Scientist: The target is a DUF1801 domain-containing protein: MLNSSARNERFHSDEVAQNYAAWPDEIRHGALELRRLIFAVCGATEGAGKLVETLKWNVPAYLTEKPKSGTTLRVEAQPGAGTYGLFVPCQTSLIEQCRDLYADIFRYEKNRGLIFAPNETLPEPELRHFIAMALTYHLKSRAKQATVV

The starting minibinder is: QQQEQGEEEEKVEELQEEEDRLDKEDYREYQKEQEQMDLKMLRILRRMLREMEKSGLEGSREYKAILKEYKKLEEFVRRRRAQQ

A model of the two together, with the target as the first chain:
């Protein structure tokens, strides 16, 4: 599904690019890896809509369109803590589901996100699954897939 | 059948709109929590710098490292406030 240009997905706007560029190097490198995974997972996930990269509240945000298959993912830095994170709306069940599936593989920020250290190797299989759940959060086919034998 | 699909899409859109509204409120709370944490860290770093200054340690590698961290965090806090 991804072509060779998608491996190094260009920013959809200068404003998003400026957000990533403003973060300290070690945080920025990890945050860009989250971004790469978001695009890669979206392209590999059946039923996920087209990924739209934008800003919400001056934070990089990732939405799905045609169809609006998922919820919002945000990527943000926590410079005071020296961390970065992947965030979802707190009203979703995504963090609860992630805790149930993966327990302490991730570090959680209440019910709103996953937190990472700058030199941490990301747990890619678990993280790809979480991203896929977010990108398909509103699909009816998730319920059908759960019942398929 | 087309009416049923249109109603489902409208329901998802309504859910996403409410989700976004609540997400914005939660984000504002999160920003306040992060600002409080950042300001606390700035106070800690400033105190460490003052104690080292009293001990004549301004030339040390440790002092310079702490000062660098202080200036980075101060700039981030200033920038975030300018965006509000």
């Amino acid at each position: 599904m991804l072509n060779s240009s998608a491996r190094n997905e260009r920013f959809h706007s200068d404003e998003v690019a400026q957000n990533y560029a403003a973060w300290p190097d070690e945080i920025r490198h990890g945050a860009l890896e989250l971004r790469r995974l978001i695009f890669a997972v979206c392209g590999a996930t059946e039923g996920a809509g087209k990924l739209v990269e934008t800003l919400k509240w001056n934070v990089p945000a990732y939405l799905t369109e045609k169809p609006k298959s998922g919820t919002t993912l945000r990527v943000e830095a926590q410079p005071g803590a020296g961390t970065y994170g992947l965030f979802v709306p707190c009203q979703t069940s995504l963090i609860e589901q992630c805790r149930d599936l993966y327990a302490d593989i991730f570090r959680y920020e209440k019910n709103r996100g996953l937190i990472f250290a700058p030199n941490e190797t990301l747990p890619e299989p678990e993280l790809r699954h979480f991203i896929a759940m977010a990108l398909t959060y509103h699909l009816k086919s998730r319920a059908k897939q759960a019942t398929v034998v | 059948q087309q009416q049923e699909q249109g109603e489902e899409e409208e329901k998802v859109e309504e859910l996403q709109e409410e989700e976004d509204r609540l997400d914005k409120e939660d984000y504002r709370e999160y920003q306040k929590e992060q600002e409080q944490m950042d300001l606390k860290m700035l106070r800690i770093l400033r105190r460490m710098l003052r104690e080292m200054e009293k001990s004549g340690l301004e030339g040390s590698r440790e002092y310079k490292a702490i000062l660098k961290e202080y200036k980075k965090l101060e700039e981030f806090v200033r920038r975030r406030r300018a965006q509000q």

Colleague: Every structure and effect on binding here comes from computation, not experiment.

Scientist: So if I introduce E4A and D38N into the binder, does binding go down?

Colleague: No, predicted binding goes up, and this mutant becomes the parent sequence. Position 4 makes no steady contact, and Asn38 keeps the aspartate's hydrogen bond to the target's Gly80 backbone. Binder Gln34 and Met37 gain contacts nearby, and binder Arg80 pairs with target Glu76, though neither mutation can be credited alone.

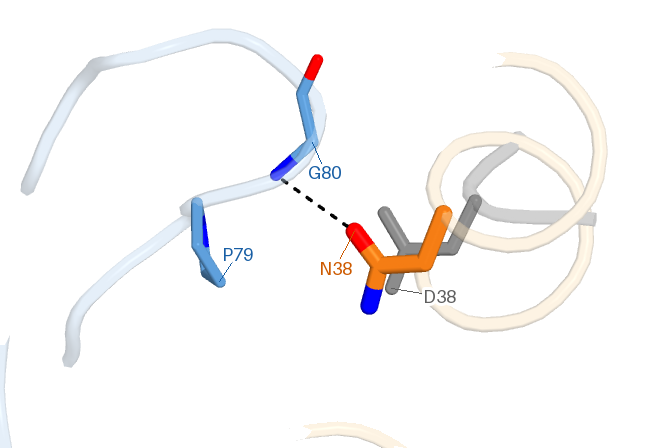
D38N beside target Pro79 and Gly80, with the old side chain gray, the new one orange and target residues blue. These views use one predicted model apiece and draw its polar contacts as dashes; only those that persist from model to model count as bonds in the text.

Scientist: If L22D and D26E were made, would binding suffer?

Colleague: Yes, it is predicted to suffer, so the parent sequence stays. Position 22 still lies against target Gln91, and the longer Glu26 keeps the salt bridge to target Arg112. These contacts don't explain the loss.

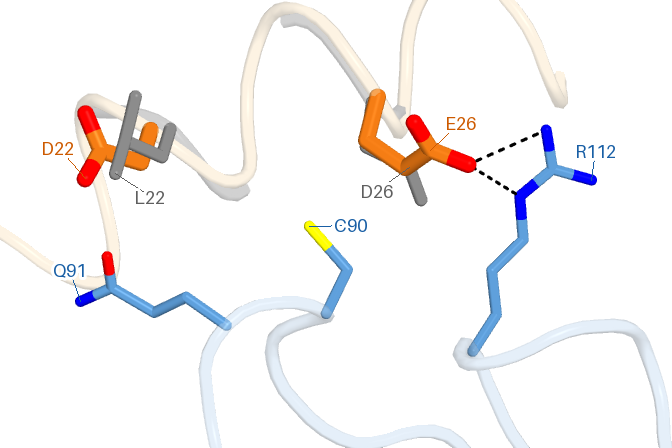
L22D and D26E with target Cys90, Gln91 and Arg112.

Scientist: After Q5T and D23M, does the binder bind more or less avidly?

Colleague: Less avidly, the prediction suggests, so this mutant is dropped. Position 5 has no steady contact. Met23 still touches target Trp57 and Pro89 and reaches Thr72, but trades the aspartate's salt bridge to target Arg74 for simple packing.

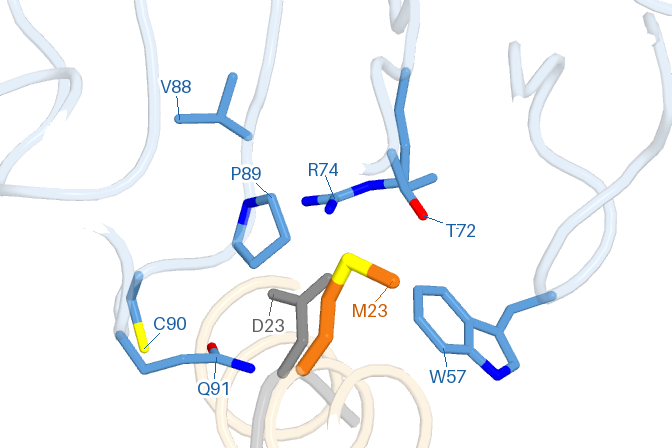
D23M among target Trp57, Thr72, Arg74 and Pro89.

Scientist: What consequence do V12E, D23M and M37I have for binding?

Colleague: Predicted binding becomes stronger, making this the parent sequence. Glu12 leaves target His138 and grazes Lys68, while the branched Ile37 adds target Ala81 to its Gly80 contact. Met23 makes the same contacts as in the previous mutant, so the gain probably involves position 12, 37 or both.

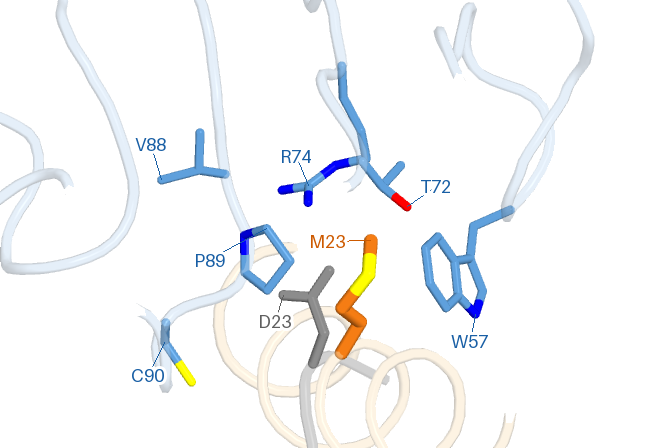
D23M with target Trp57, Thr72, Arg74 and Pro89.

Scientist: Say whether Y27M with R80E raises binding.

Colleague: It doesn't; predicted binding is about flat, and neither is kept. Met27 loses the tyrosine's hydrogen bond to target Glu76 but still covers Trp57 and Arg74, which may be enough. Position 80 only brushes target Asn58 with either charge.

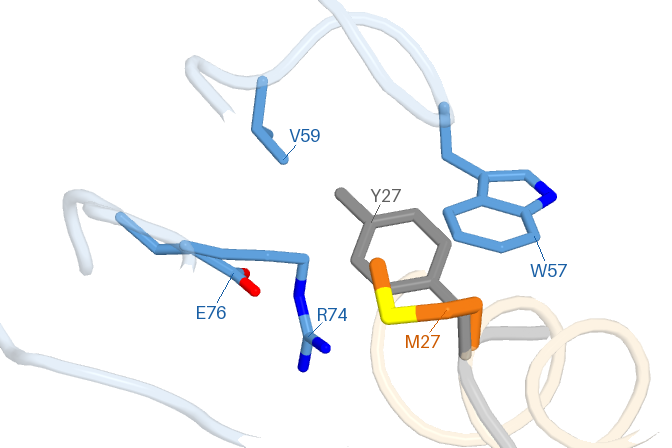
Y27M with target Trp57, Val59, Arg74 and Glu76.

Scientist: So if I introduce Q1F and Y30K, does binding go down?

Colleague: Yes, it drops in the prediction. Position 1 makes no steady contact. Lys30 keeps the hydrogen bond to target Gln78 and adds a salt bridge to target Glu76, but a flexible chain may fit against the target's Phe87 and Arg112 less well than a ring.

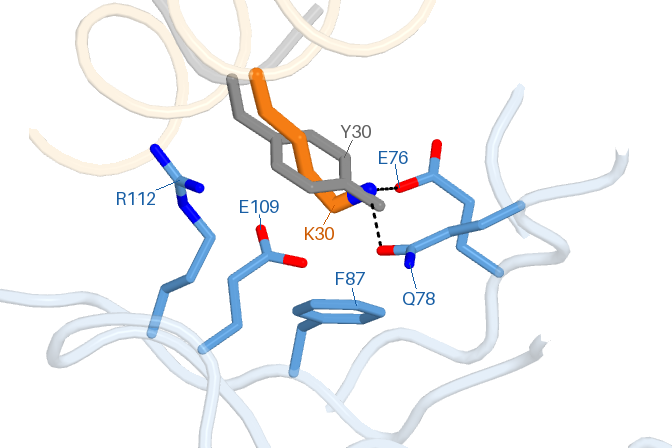
Y30K with target Glu76, Gln78, Phe87 and Arg112.

Scientist: After Q1D, E12N and L22F, is binding more or less avid?

Colleague: Less avid, as modelled. Asp1 finds no lasting partner, Asn12 rests more fully against target Lys68, and Phe22 meets target Gln91 as leucine did. Losing a negative charge near that lysine might matter, but no mutation is isolated.

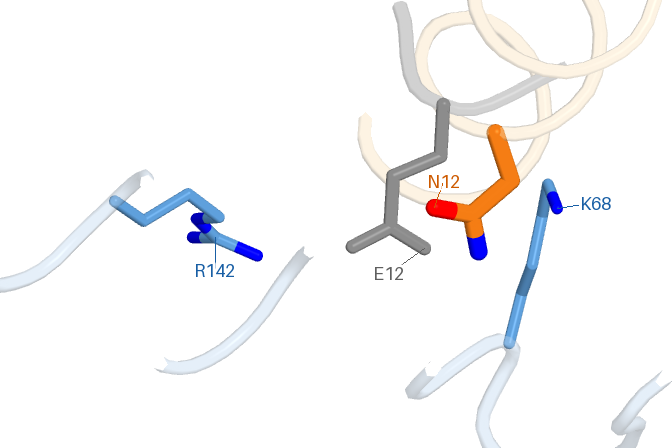
E12N with target Lys68 and Arg142.

Scientist: What do E12Q and R79L do to binding?

Colleague: Computed binding becomes weaker. Gln12 gains contact with target Pro67 and a hydrogen bond to the Lys68 backbone, while Leu79 loses the arginine's faint touch on target Ala22. Added contacts may not make up for the lost charges.

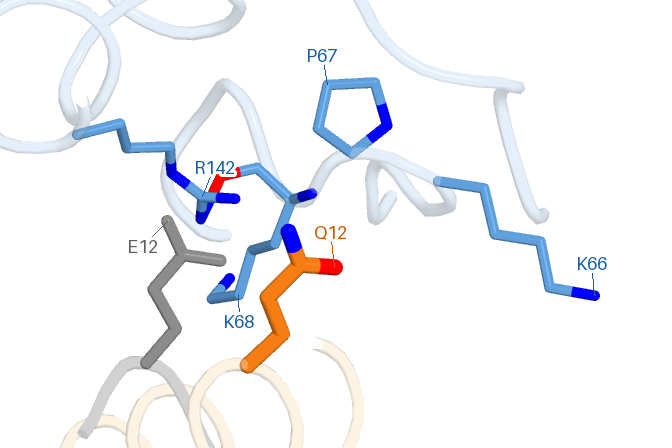
E12Q with target Lys66, Pro67 and Lys68.

Scientist: Say whether D20A with Y27D raises binding.

Colleague: It doesn't; it lowers predicted binding sharply, and the binder shifts. Ala20 cannot keep the salt bridge to target Lys56. Asp27 hydrogen-bonds to target Trp57 but gives up the ring's packing against Trp57, Arg74 and Glu76. Either loss could be responsible.

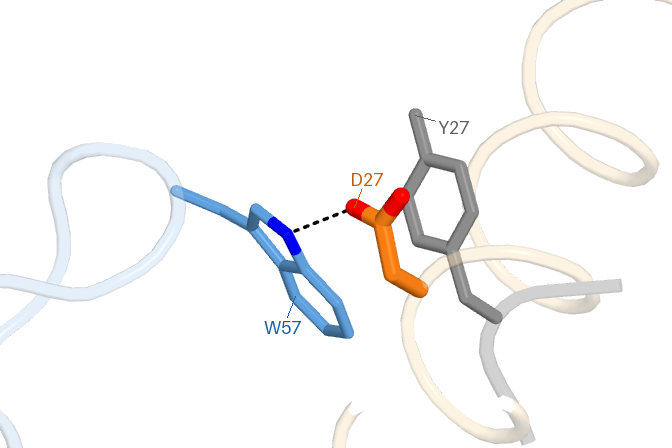
Y27D beside target Trp57, with the old binder laid onto the new pose.

Scientist: If Y27R and Y30L were made, would binding suffer?

Colleague: Yes, badly, by the prediction. Arg27 stays against target Trp57 and pairs with Glu76. Leu30 retains only target Arg112, losing Phe87, Glu109 and the hydrogen bond to Gln78. A new salt bridge apparently cannot replace both aromatic rings.

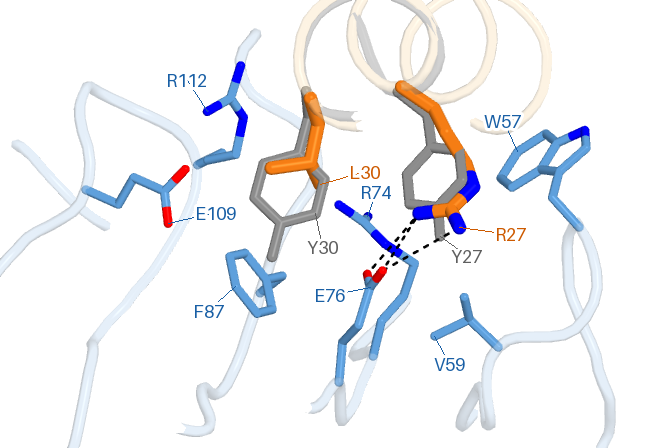
Y27R and Y30L with target Trp57, Glu76, Phe87 and Arg112.

Scientist: After E12Q and D26F, does it bind more or less avidly?

Colleague: Far less avidly, it is predicted, with no reliable placement of the binder to show new contacts. Its Asp26 had touched target Cys90 and paired with Arg112, a salt bridge phenylalanine cannot make. The earlier E12Q mutant fell less, which casts suspicion on D26F.

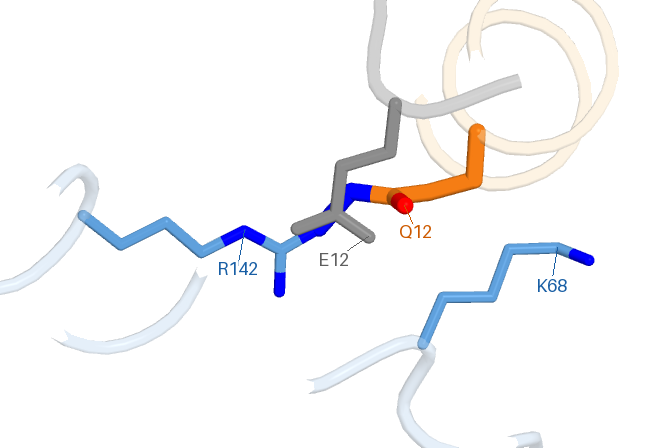
E12Q with target Lys68 and Arg142.

Scientist: What consequence do E12K and E19H have?

Colleague: Predicted binding becomes much weaker. Lys12 has no steady contact, and His19 loses the glutamate's hydrogen bonds to target Thr71 and Gln91. Binder Gln16 and Asp20 also release target Lys68 and Lys56, suggesting this stretch of helix loosens.

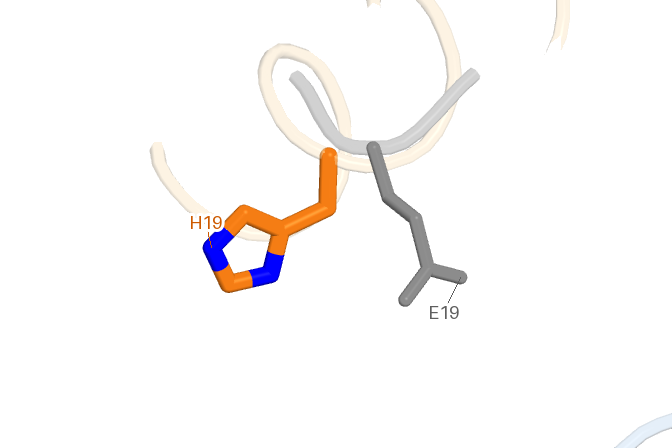
E19H, with the old binder laid onto the new pose and no target residue close enough to draw.

Scientist: Say whether E19K with R80Q raises binding.

Colleague: It doesn't; modelled binding falls steeply. Lys19 loses target Thr71 and Pro89 and merely grazes Gln91, and binder Gln16 and Asp20 let go again. Gln80 sheds only faint contacts, so the charge reversal at 19 is the likelier cause.

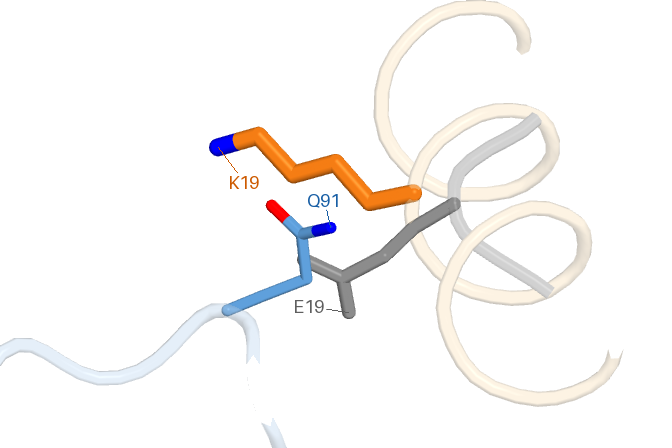
E19K near target Gln91, with the old binder laid onto the new pose.

Scientist: So if I introduce E12P, E19Q and E33R, does binding go down?

Colleague: Yes, predicted binding drops a long way. Neither Pro12 nor Gln19 holds the target, and proline can distort a helix. Arg33 pairs with target Glu109 but faces the positive Lys110 and Arg112, the glutamate's former partners. All three could contribute.

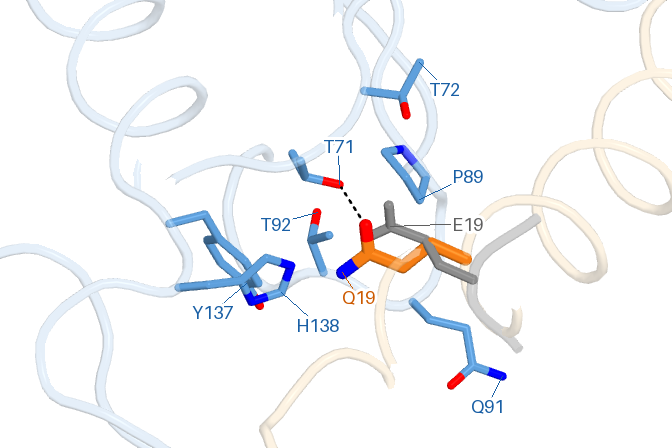
E19Q with target Thr71, Thr72, Pro89 and Gln91.

Scientist: If K72E and E75A were made, would binding suffer?

Colleague: No, it is actually expected to improve, and both join the parent sequence. On the binder's second helix, Lys72 only skimmed target Asp25, whereas Glu72 settles against target Pro24. Position 75 makes no steady contact either way. Binder Arg79 now rests on target Ala22, and binder Arg80 hydrogen-bonds to the target's Asn58 backbone, so the helix may sit better.

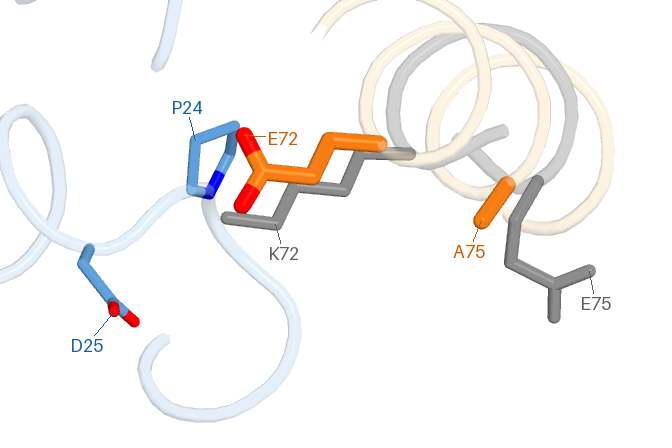
K72E and E75A with target Pro24 and Asp25.

Scientist: After L22D and R79F, is binding more or less avid?

Colleague: Apparently neither; predicted binding looks about unchanged, so the parent sequence stays. Asp22 keeps the contact with target Gln91, and Phe79 touches target Asn19 as well as Ala22. This hints that D26E was the costlier partner of L22D earlier, though the background differs.

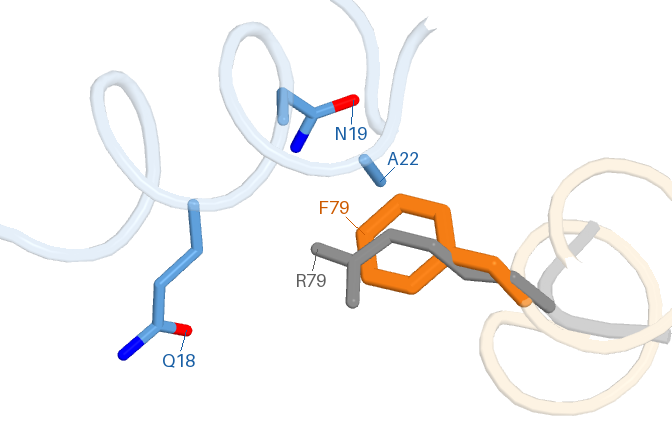
R79F with target Gln18, Asn19 and Ala22.

Scientist: What consequence do E9R, D20R and Y30L have?

Colleague: Computed binding becomes far weaker, and no trustworthy arrangement of the complex emerges. Binder Glu9 and Asp20 had paired with target Lys66 and Lys56, which arginines would probably repel. Leu30 also lacks the hydroxyl that can bond to target Gln78.

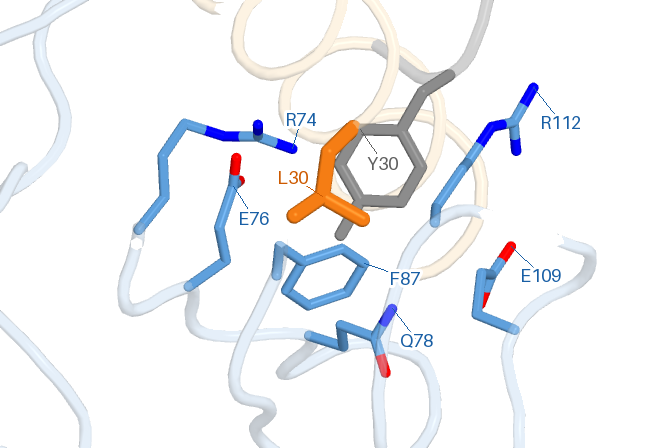
Y30L with target Gln78, Phe87 and Arg112, the mutant laid onto the earlier design's pose.

Scientist: Say whether E9M, Y30N and R79V raise binding.

Colleague: They don't; they lower it in the prediction. Met9 loses the salt bridge to target Lys66, and Val79 loses target Ala22. The small Asn30 reaches only target Arg112, probably leaving the tyrosine's site underfilled.

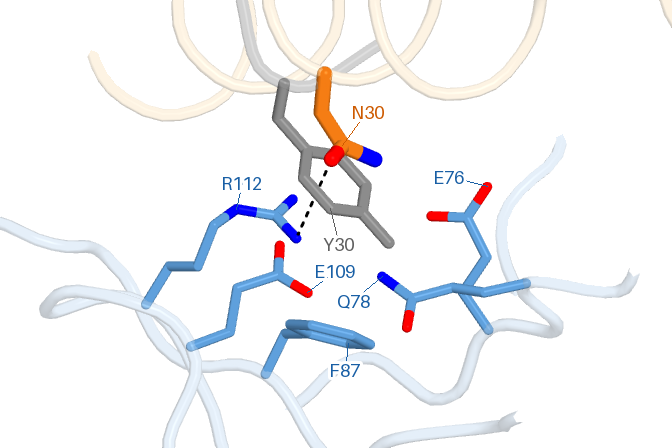
Y30N with target Glu76, Gln78, Phe87 and Arg112.

Scientist: So if I introduce F76Y and R79F, does binding go down?

Colleague: No, predicted binding holds roughly steady, and neither is kept. Tyr76 retains target Trp23 and Pro79 but loses Ala77, while Phe79 extends from target Ala22 to Gln18 and Asn19. Both rings seem tolerated without clear benefit.

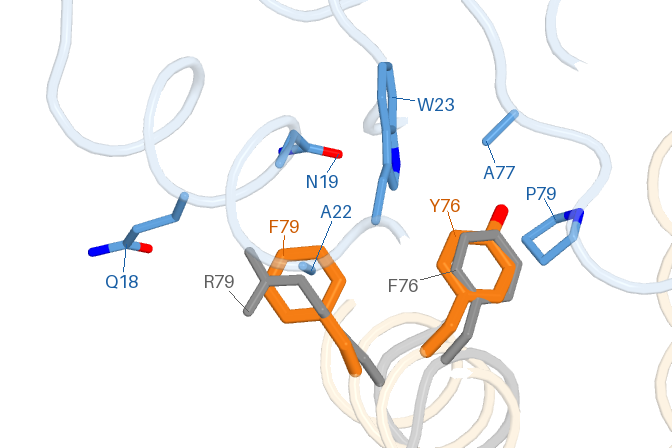
F76Y and R79F with target Asn19, Ala22, Trp23 and Pro79.

Scientist: Which design is best overall?

Colleague: The one carrying E4A, V12E, D23M, M37I, D38N, K72E and E75A, predicted to bind far better than the start: QQQAQGEEEEKEEELQEEEDRLMKEDYREYQKEQEQINLKMLRILRRMLREMEKSGLEGSREYKAILKEYKELEAFVRRRRAQQ

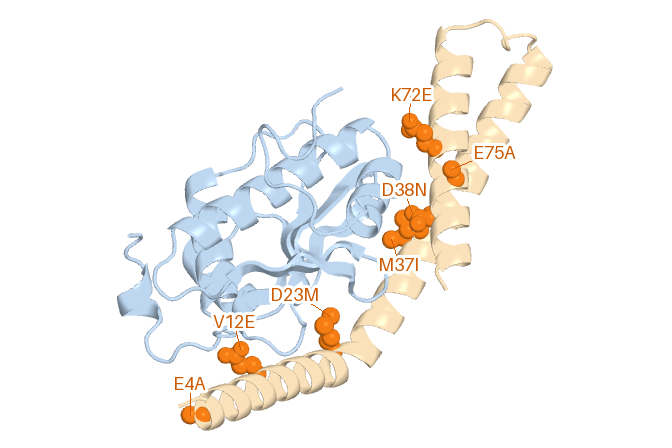
The final complex, with the target pale blue, the binder pale orange and side chains that differ from the start as orange spheres.

Scientist: What does this target want from a binder?

Colleague: Mutations came in groups, so individual roles are inferred, but the predictions favor an acidic first helix. Binder Glu9 pairs with target Lys66, Asp20 with target Lys56, Asp26 with target Arg112, and Glu33 with target Lys110 and Arg112. Binder Glu12 lies along the target's Lys66 to Lys68 loop. Binder Glu19 hydrogen-bonds to target Thr71 and Thr72, and every mutant replacing it fares far worse.

Between those charges, they favor large side chains: tyrosine at 30, against target Phe87 and bonded to Gln78, and tyrosine or perhaps methionine at 27, over target Trp57. Binder Ile37 and Asn38 hold the target's Gly80 loop, while on the second helix Glu72 and an aromatic residue at 76 meet target Pro24 and Trp23.

Binder positions 22, 79 and 80 look more forgiving. The predictions argue against neutralizing or reversing the acids at 9, 12, 19, 20, 26 and 33, against short side chains at 27 or 30, and against assuming that an added contact means a better design.